Target, the group-specific protein from the Bacillus cereus group (possibly a single domain of it): MKQVKHNDFYFGKVKWNEMFEDELDLVNALKLIEIDKFKKNCNGYEFIEGFQKTLMRKGELSKPQMTQLKRLAKQVYKYHNNL

Starting nanobody (VHH): QVQLQESGGGLVQAGGSLRLSCAASGGMSLLETVAWFRQAPGKAREFAAGIRLSDGSTDYEDSVKGRFTISRDNAKNTMYLQMNSLKPEDTAVYYCAAGIFDFEEIPPGEEDYNYWGKGTQVTVSS

Modelled complex:
């Protein structure tokens, strides 16, 4: 997981690969999310929970699901960095 | 999670102006886009105006360009739609919608917005 400055994160156009090293790093961060804690400060828990359930059942996300997870990367990053 | 509440709708004469507000309770933090959609009687709901919150870029449906302006007040967690030179064809229920997915543009389709208000009626009389 990469370092992103507060102002860039909130006020800049930060991409998913500026927050995470690669897809594996992002998927590992997703697996570690506790949904009840995520709900407190982040949006989209239903999508996060759905991705987690897919990983548990199938062991991987489809390409479309990985694309959608990348589009939520700021929520995942915010959760792990207490932003 | 974010909740959206529209206000400012009502009855107005053709040629008049109205400002709609959309309050985001639960915070606007990390919403990617906010948009106004509208639904005229007997018609499908359509995109009217949108803003990407990361850089403030905006987009408008052709029929409202130059008449409508979307804006934001981050301190109040509120979005606005300023509607000028109103026409009877602008009569609709107006919905505030927010997206959390980072599409590199303002998406025009309602399927790309994750949270919706209940709508506010705007009626423009002749």
């Amino acid at each position: 997981m990469k370092q992103v400055k507060h102002n860039d994160f909130y006020f800049g156009k930060v991409k998913w690969n500026e927050m995470f090293e690669d897809e594996l790093d992002l998927v590992n961060a997703l697996k570690l999310i506790e949904i009840d804690k995520f709900k407190k400060n982040c949006n989209g828990y239903e999508f996060i929970e759905g991705f987690q359930k897919t990983l548990m059942r199938k062991g991987e996300l489809s390409k479309p699901q990985m694309t959608q997870l990348k589009r939520l990367a700021k929520q995942v990053y915010k959760y792990h960095n207490n932003l | 999670q974010v909740q959206l509440q529209e206000s400012g709708g009502g009855l107005v004469q053709a040629g008049g102006s109205l400002r709609l507000s959309c309050a985001a309770s639960g915070g606007m933090s990390l919403l990617e886009t906010v948009a106004w959609f509208r639904q005229a009687p007997g018609k499908a709901r359509e995109f009217a105006a949108g803003i990407r919150l990361s850089d403030g870029s905006t987009d408008y449906e052709d029929s409202v360009k130059g008449r409508f302006t979307i804006s934001r007040d981050n301190a109040k967690n509120t979005m606005y739609l300023q509607m000028n030179s109103l026409k009877p064809e602008d009569t609709a229920v107006y919905y505030c919608a927010a997206g959390i997915f980072d599409f590199e543009e303002i998406p025009p389709g309602e399927e790309d917005y994750n949270y919706w208000g209940k709508g506010t009626q705007v009626t423009v009389s002749s």

The site is mostly helical. The target offers hydrophobic side chains (Phe9, Tyr10, Phe11, Phe47, Leu72), basic ones (Arg71, Lys74, Lys78), and loops carrying Lys13 and Asn43. At the start, the binder's CDR1 rests Leu30 near target Phe9 and Tyr10, CDR2 faces target Lys13, and CDR3 lies across target Phe47, Arg71 and Leu72.

Numbering is sequential along each chain, with no antibody scheme. All structures and binding effects here come from computation rather than measurement.

## Round 1: S29G/F103M

Ser29 in CDR1 grazes target Tyr10, Asn43 and Lys78, while Phe103 in CDR3 rests on target Arg71. Computed binding goes up with S29G/F103M, which becomes the working design. Gly29 makes a backbone hydrogen bond to target Asn43, and Met103 keeps the Arg71 contact. Glycine's flexibility may permit the new bond, though this round cannot separate the two mutations.

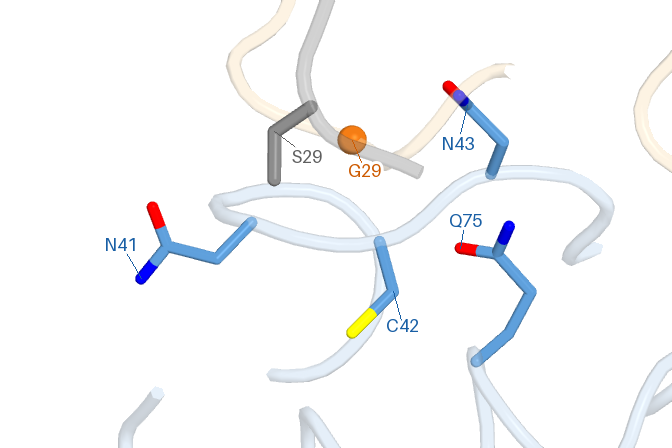
S29G near target Asn43 and Gln75, with the old binder laid onto the new pose (old side chain gray, new orange, target residues blue). Here and below, any dashes link polar atoms that lie close in one sampled model; some don't hold up in repeat predictions, and the text doesn't count them.

## Round 2: D102L/E104S

In CDR3, Asp102 lies against target Arg71 and bonds to it backbone to backbone; Glu104 now has no steady partner. D102L/E104S brings a large predicted loss and is dropped. No reliable pose emerges, but removing two acidic groups plausibly suits this basic site poorly.

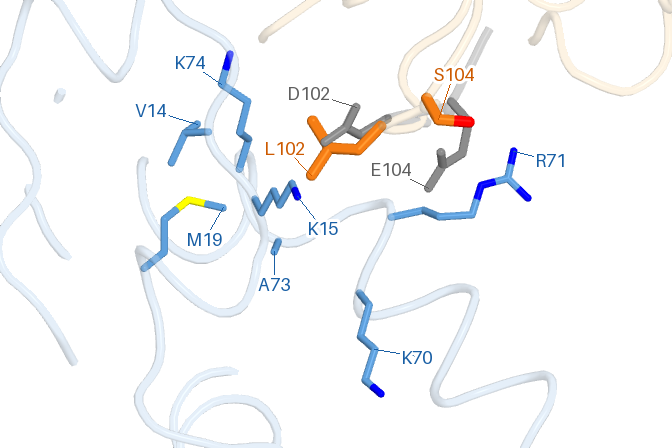
D102L/E104S with target Lys15, Arg71 and Lys74.

## Round 3: G29F/L53K

G29F/L53K replaces the glycine bonded to target Asn43 and a CDR2 leucine with no lasting contact. The modelled interface deteriorates sharply, so neither is kept. Phe29 finds no stable partner, and Lys53 only brushes target Tyr10. Losing the Asn43 bond is a likely cost.

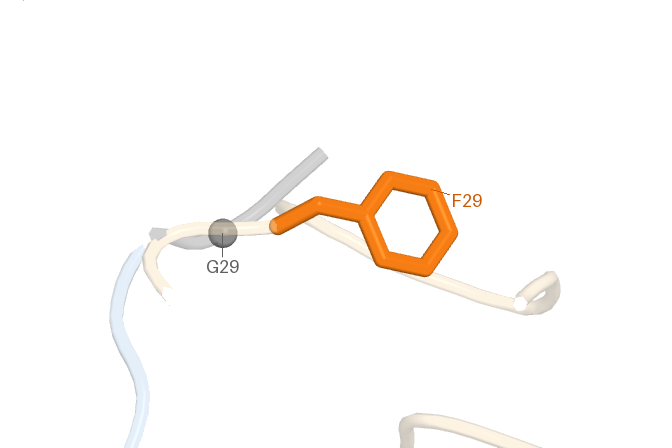
G29F, with the old binder laid onto the new pose and no target residue near enough to draw.

## Round 4: L30F/F101W

Binder Leu30 nestles against target Phe9, Tyr10 and Lys74, its backbone bonding to Asn43 and Gln75. Binder Phe101 sits among target Phe47, Gln68, Arg71 and Leu72. With L30F/F101W, predicted binding is greatly reduced, and the working design stands. The variant cannot be placed confidently; one or both larger rings may not fit.

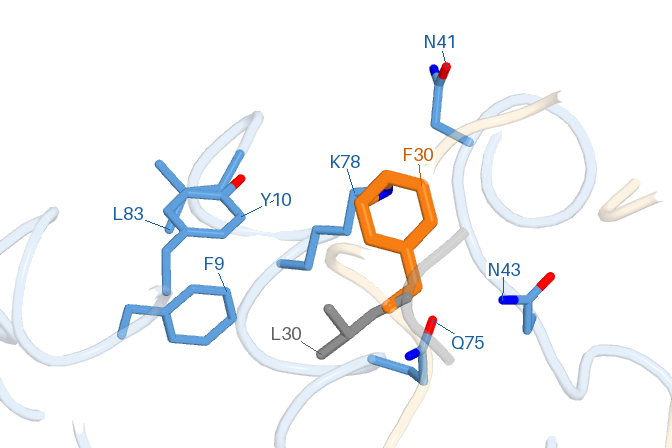
L30F among target Phe9, Tyr10, Gln75 and Lys78.

## Round 5: R52E

R52E reverses the charge of CDR2's Arg52, which lies close to the likewise positive target Lys13. The result is a predicted gain, and the mutation is carried forward. Glu52 makes only slight contact with that lysine, so relief of repulsion is a likelier explanation than a firm new bond.

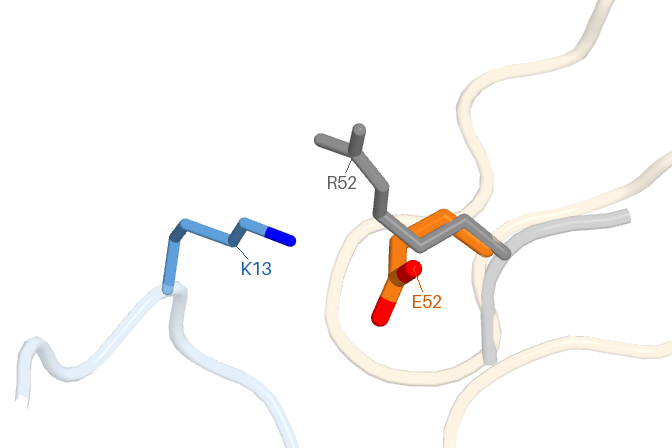
R52E beside target Lys13.

## Round 6: G29I/L31Q

Binder Gly29 bonds to target Asn43, which binder Leu31 just reaches. G29I/L31Q is predicted to be very harmful and is discarded. Ile29 keeps the bond and meets target Tyr10, while Gln31 hydrogen-bonds to target Gln75. However, the pose shifts: binder Met28 loses its backbone bond to target Lys78, and binder Leu30 loses its Tyr10 packing and Asn43 bond. These losses seem to outweigh the additions.

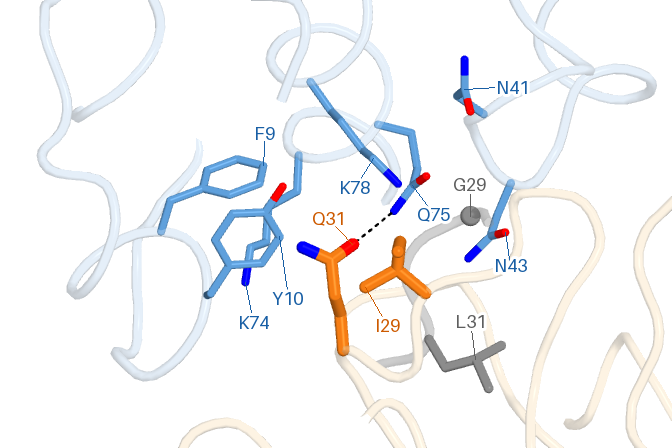
G29I/L31Q with target Tyr10, Asn43, Gln75 and Lys78.

## Round 7: I100T/D102E

In CDR3, Ile100 contacts target Asn43, Phe47 and Leu72, and Asp102 holds target Arg71. Computed binding goes down steeply with I100T/D102E, and the pair is set aside. There is no dependable pose. Since the charge is preserved, reduced hydrophobic packing or the longer acidic side chain may be responsible.

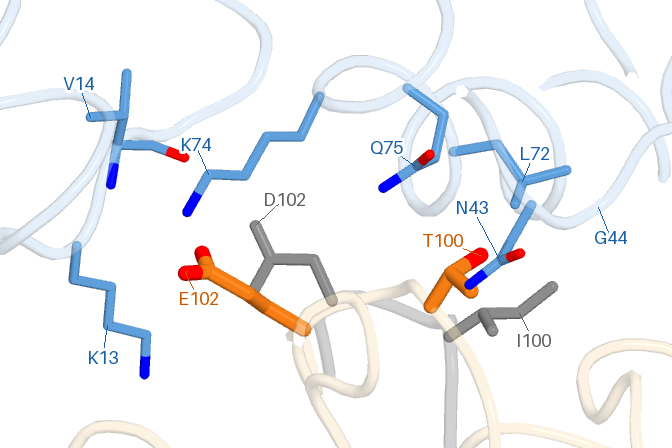
I100T/D102E near target Lys13, Asn43 and Leu72.

## Round 8: E32I/D55Q

Glu32 in CDR1 skims target Lys74, and Asp55 in CDR2 now only skims target Lys13. The modelled interface improves with E32I/D55Q, and both join the working design. Ile32 remains marginal, but Gln55 settles against target Gly12 and Lys13, and binder Ser54 gains packing on target Phe11. Binder Asp102 stops packing against target Arg71; in this design it and Glu52 form salt bridges with target Lys13. A better-seated CDR2 may explain the gain, although neither mutation is tested alone.

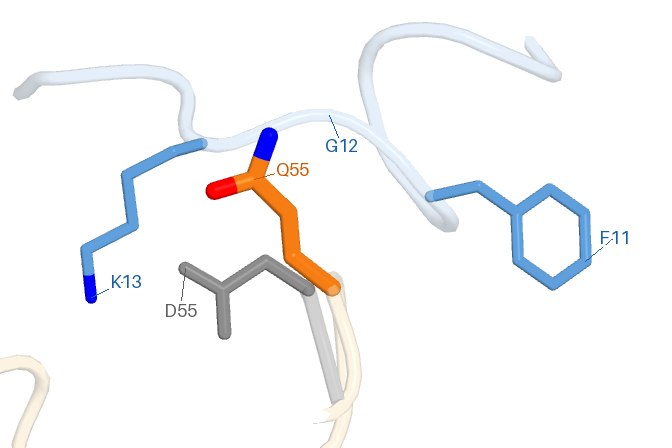
D55Q beside target Phe11, Gly12 and Lys13.

## Round 9: S54L

Binder Ser54 touches target Phe11 and hydrogen-bonds to the backbone of target Gly12. S54L gives a large predicted loss, so serine stays. Leu54 gives up both contacts and lies against target Lys74 instead. A small polar side chain probably suits this loop, where leucine has no hydroxyl to offer.

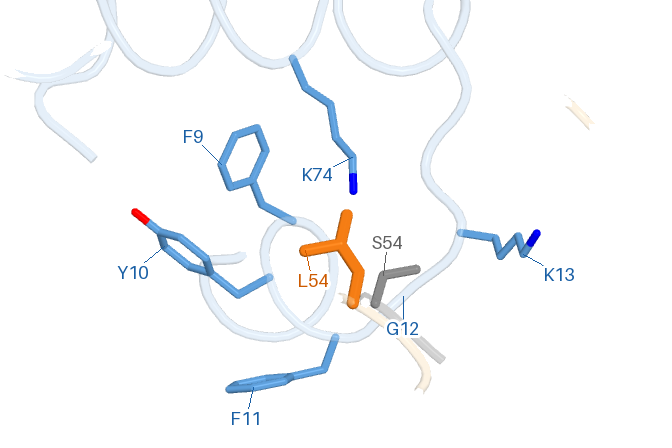
S54L with target Phe11, Gly12 and Lys74.

## Round 10: Q55T/N114K

Binder Gln55 leans on target Gly12 and Lys13, while CDR3's Asn114 hardly reaches target Phe47. Predicted binding is much reduced by Q55T/N114K, which is not retained. No trustworthy pose shows why. Threonine may lack glutamine's reach, or an added positive charge may be unwelcome on this basic surface.

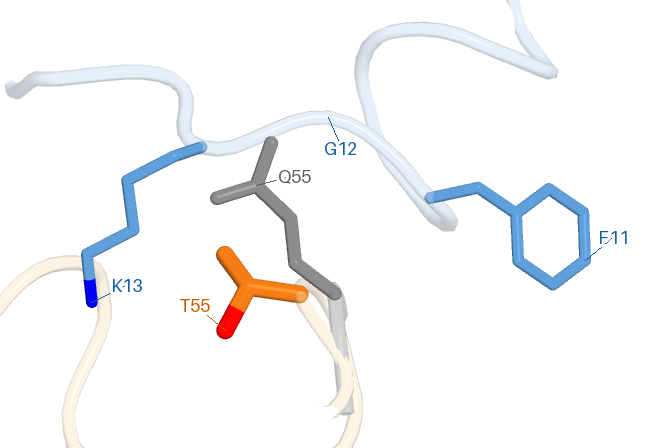
Q55T near target Phe11, Gly12 and Lys13, with the variant laid onto the earlier pose.

## Round 11: D102L/N114F

Binder Asp102 pairs with target Lys13 and bonds to the Arg71 backbone; binder Asn114 borders target Phe47. Under D102L/N114F, computed binding drops a long way, leaving the working design as it is. The pose is uncertain. Leucine cannot form the salt bridge, and it also appears in round 2, but each time a second mutation could share the blame.

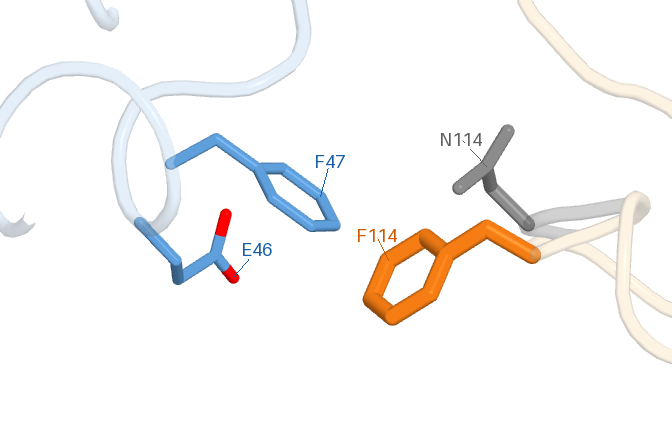
N114F near target Glu46 and Phe47, with the variant laid onto the earlier pose.

## Round 12: E52Q/S54Y

E52Q/S54Y changes the glutamate paired with target Lys13 and the serine engaging target Phe11 and Gly12. Predicted binding is reduced, and both are left behind. Gln52 has no stable contact, while Tyr54 meets target Tyr10. That aromatic contact apparently fails to repay the lost salt bridge and hydrogen bond.

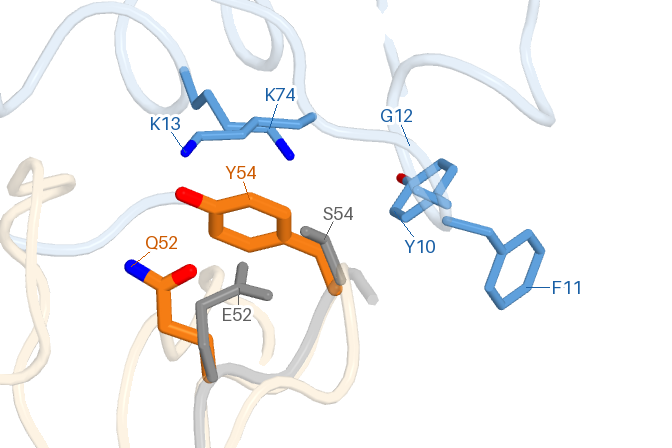
E52Q/S54Y with target Tyr10, Phe11, Gly12 and Lys13.

## Round 13: M28Q/L31T

In CDR1, Met28 rests on target Asn41 and bonds through its backbone to target Lys78, while Leu31 lightly touches target Asn43. M28Q/L31T is predicted to be strongly harmful and is dropped. The binder has no clear placement. Making both hydrophobic residues polar may weaken packing or alter the loop's shape.

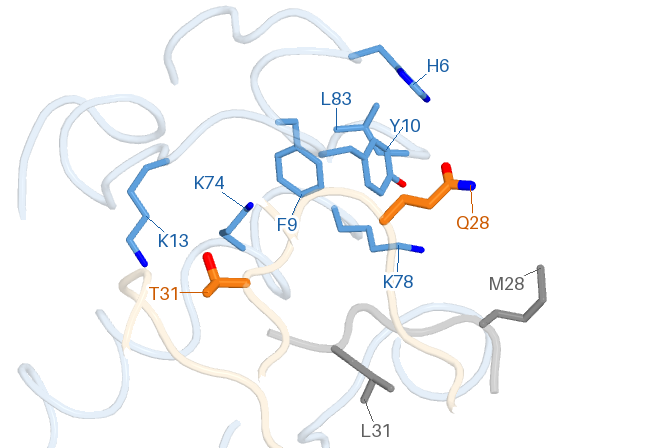
M28Q/L31T near target Phe9, Tyr10 and Lys78, with the variant laid onto the earlier pose.

## Round 14: L30Y/D102P

Binder Leu30 fills the space by target Phe9, Tyr10 and Lys74, and binder Asp102 links target Lys13 and Arg71. A large predicted loss follows L30Y/D102P, so neither is adopted. With no reliable pose, the reasons are inferred: tyrosine may be too bulky, and proline removes a charge while constraining the backbone.

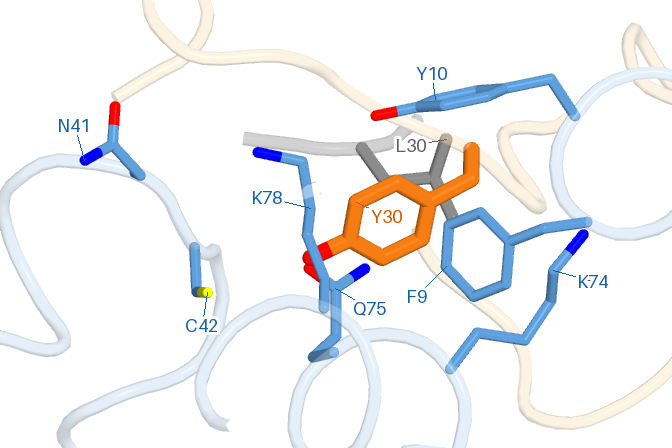
L30Y near target Phe9, Tyr10 and Lys74, with the variant laid onto the earlier pose.

## Round 15: G29S

G29S restores the starting serine where the binder's glycine bonds to target Asn43. The modelled interface deteriorates markedly, and glycine is kept. Ser29 merely grazes Asn43, and new packing by binder Gln1 on target Tyr45 and binder Asp102 on target Arg71 does not compensate. This single mutation shows that Gly29 matters to the prediction, probably through the backbone shape it allows.

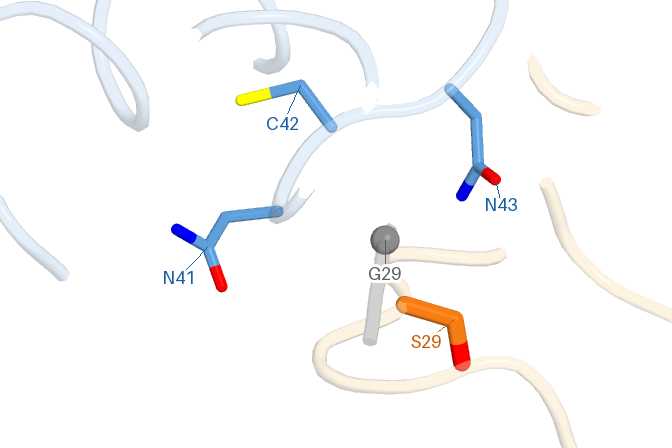
G29S beside target Asn41, Cys42 and Asn43.

## Round 16: F101M/Y115F

In CDR3, Phe101 contacts target Phe47, Gln68, Arg71 and Leu72, and Tyr115 hydrogen-bonds to target Asn43. F101M/Y115F sends computed binding far down and is rejected. No convincing pose remains. The cost could lie in the missing ring at 101, the missing hydroxyl at 115, or both.

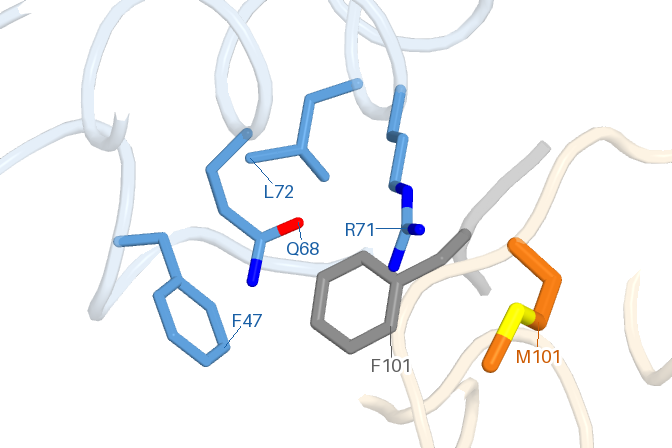
F101M among target Phe47, Gln68, Arg71 and Leu72.

## Round 17: N114I

Binder Asn114 has only a glancing contact with target Phe47. N114I alone produces a large predicted loss, so asparagine remains. The variant has no settled pose, and the contacts do not explain the effect. Asparagine may help shape CDR3, which would also fit the losses in the lysine and phenylalanine variants.

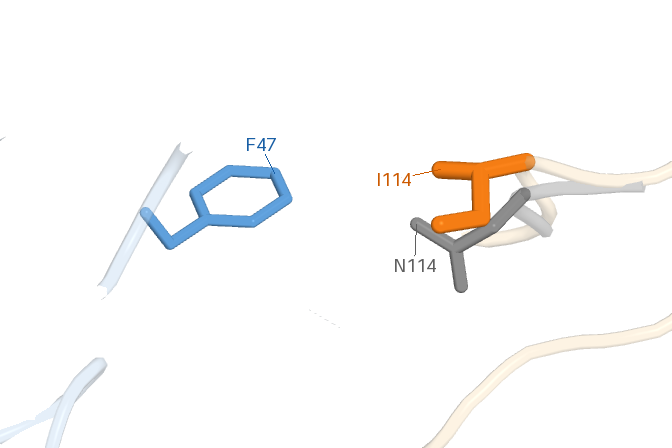
N114I near target Phe47, with the variant laid onto the earlier pose.

## Round 18: G29S/Q55D

G29S/Q55D returns two starting residues, replacing the glycine bonded to target Asn43 and the glutamine against target Gly12 and Lys13. Predicted binding is sharply reduced, and the working design is unchanged. Ser29 does hydrogen-bond to Asn43 here, and binder Asp102 regains packing on target Arg71. However, Asp55 scarcely reaches Lys13, and binder Ser54 loses its packing on target Phe11. CDR2 may be loosened, but G29S is costly alone, so the share due to Q55D is unknown.

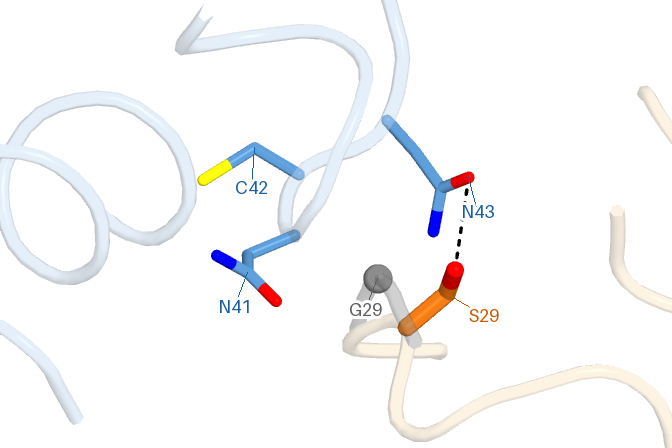
G29S with target Asn41, Cys42 and Asn43.

## The final design

The best design is that of round 8, carrying S29G/E32I/R52E/D55Q/F103M. It shows a large predicted gain over the start, and its interface is modelled with confidence.

Final sequence: QVQLQESGGGLVQAGGSLRLSCAASGGMGLLITVAWFRQAPGKAREFAAGIELSQGSTDYEDSVKGRFTISRDNAKNTMYLQMNSLKPEDTAVYYCAAGIFDMEEIPPGEEDYNYWGKGTQVTVSS

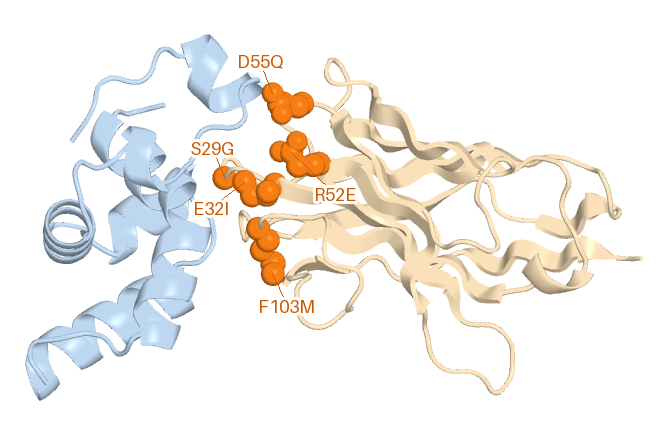
The whole final complex, with the target pale blue, the binder pale orange and side chains that differ from the start as orange spheres.

## What this target wants

In CDR1, the predictions favor Met28, Gly29 and Leu30, whose backbones bond to target Asn43, Gln75 and Lys78 while the leucine covers target Phe9 and Tyr10. In CDR2, they favor an acid at 52 facing target Lys13, a small hydrogen-bonding serine at 54 and, less certainly, glutamine at 55 along the target loop.

In CDR3, they favor hydrophobic Ile100 and aromatic Phe101 around target Leu72, Asp102 between target Lys13 and Arg71, and Tyr115 bonding to target Asn43, with Met103 accepted against Arg71. These preferences, like those at 28 and 30, rest on paired mutations. Single mutations support Gly29, Glu52, Ser54 and Asn114, the last despite its slight contact.

The predictions argue against a positive charge at binder position 52, anything larger than glycine at 29, bulky residues at 54, and replacing Asp102 or Asn114. More tentatively, they disfavor larger aromatic side chains at 30 and 101, and any new contact that comes at the price of CDR1's backbone hydrogen bonds.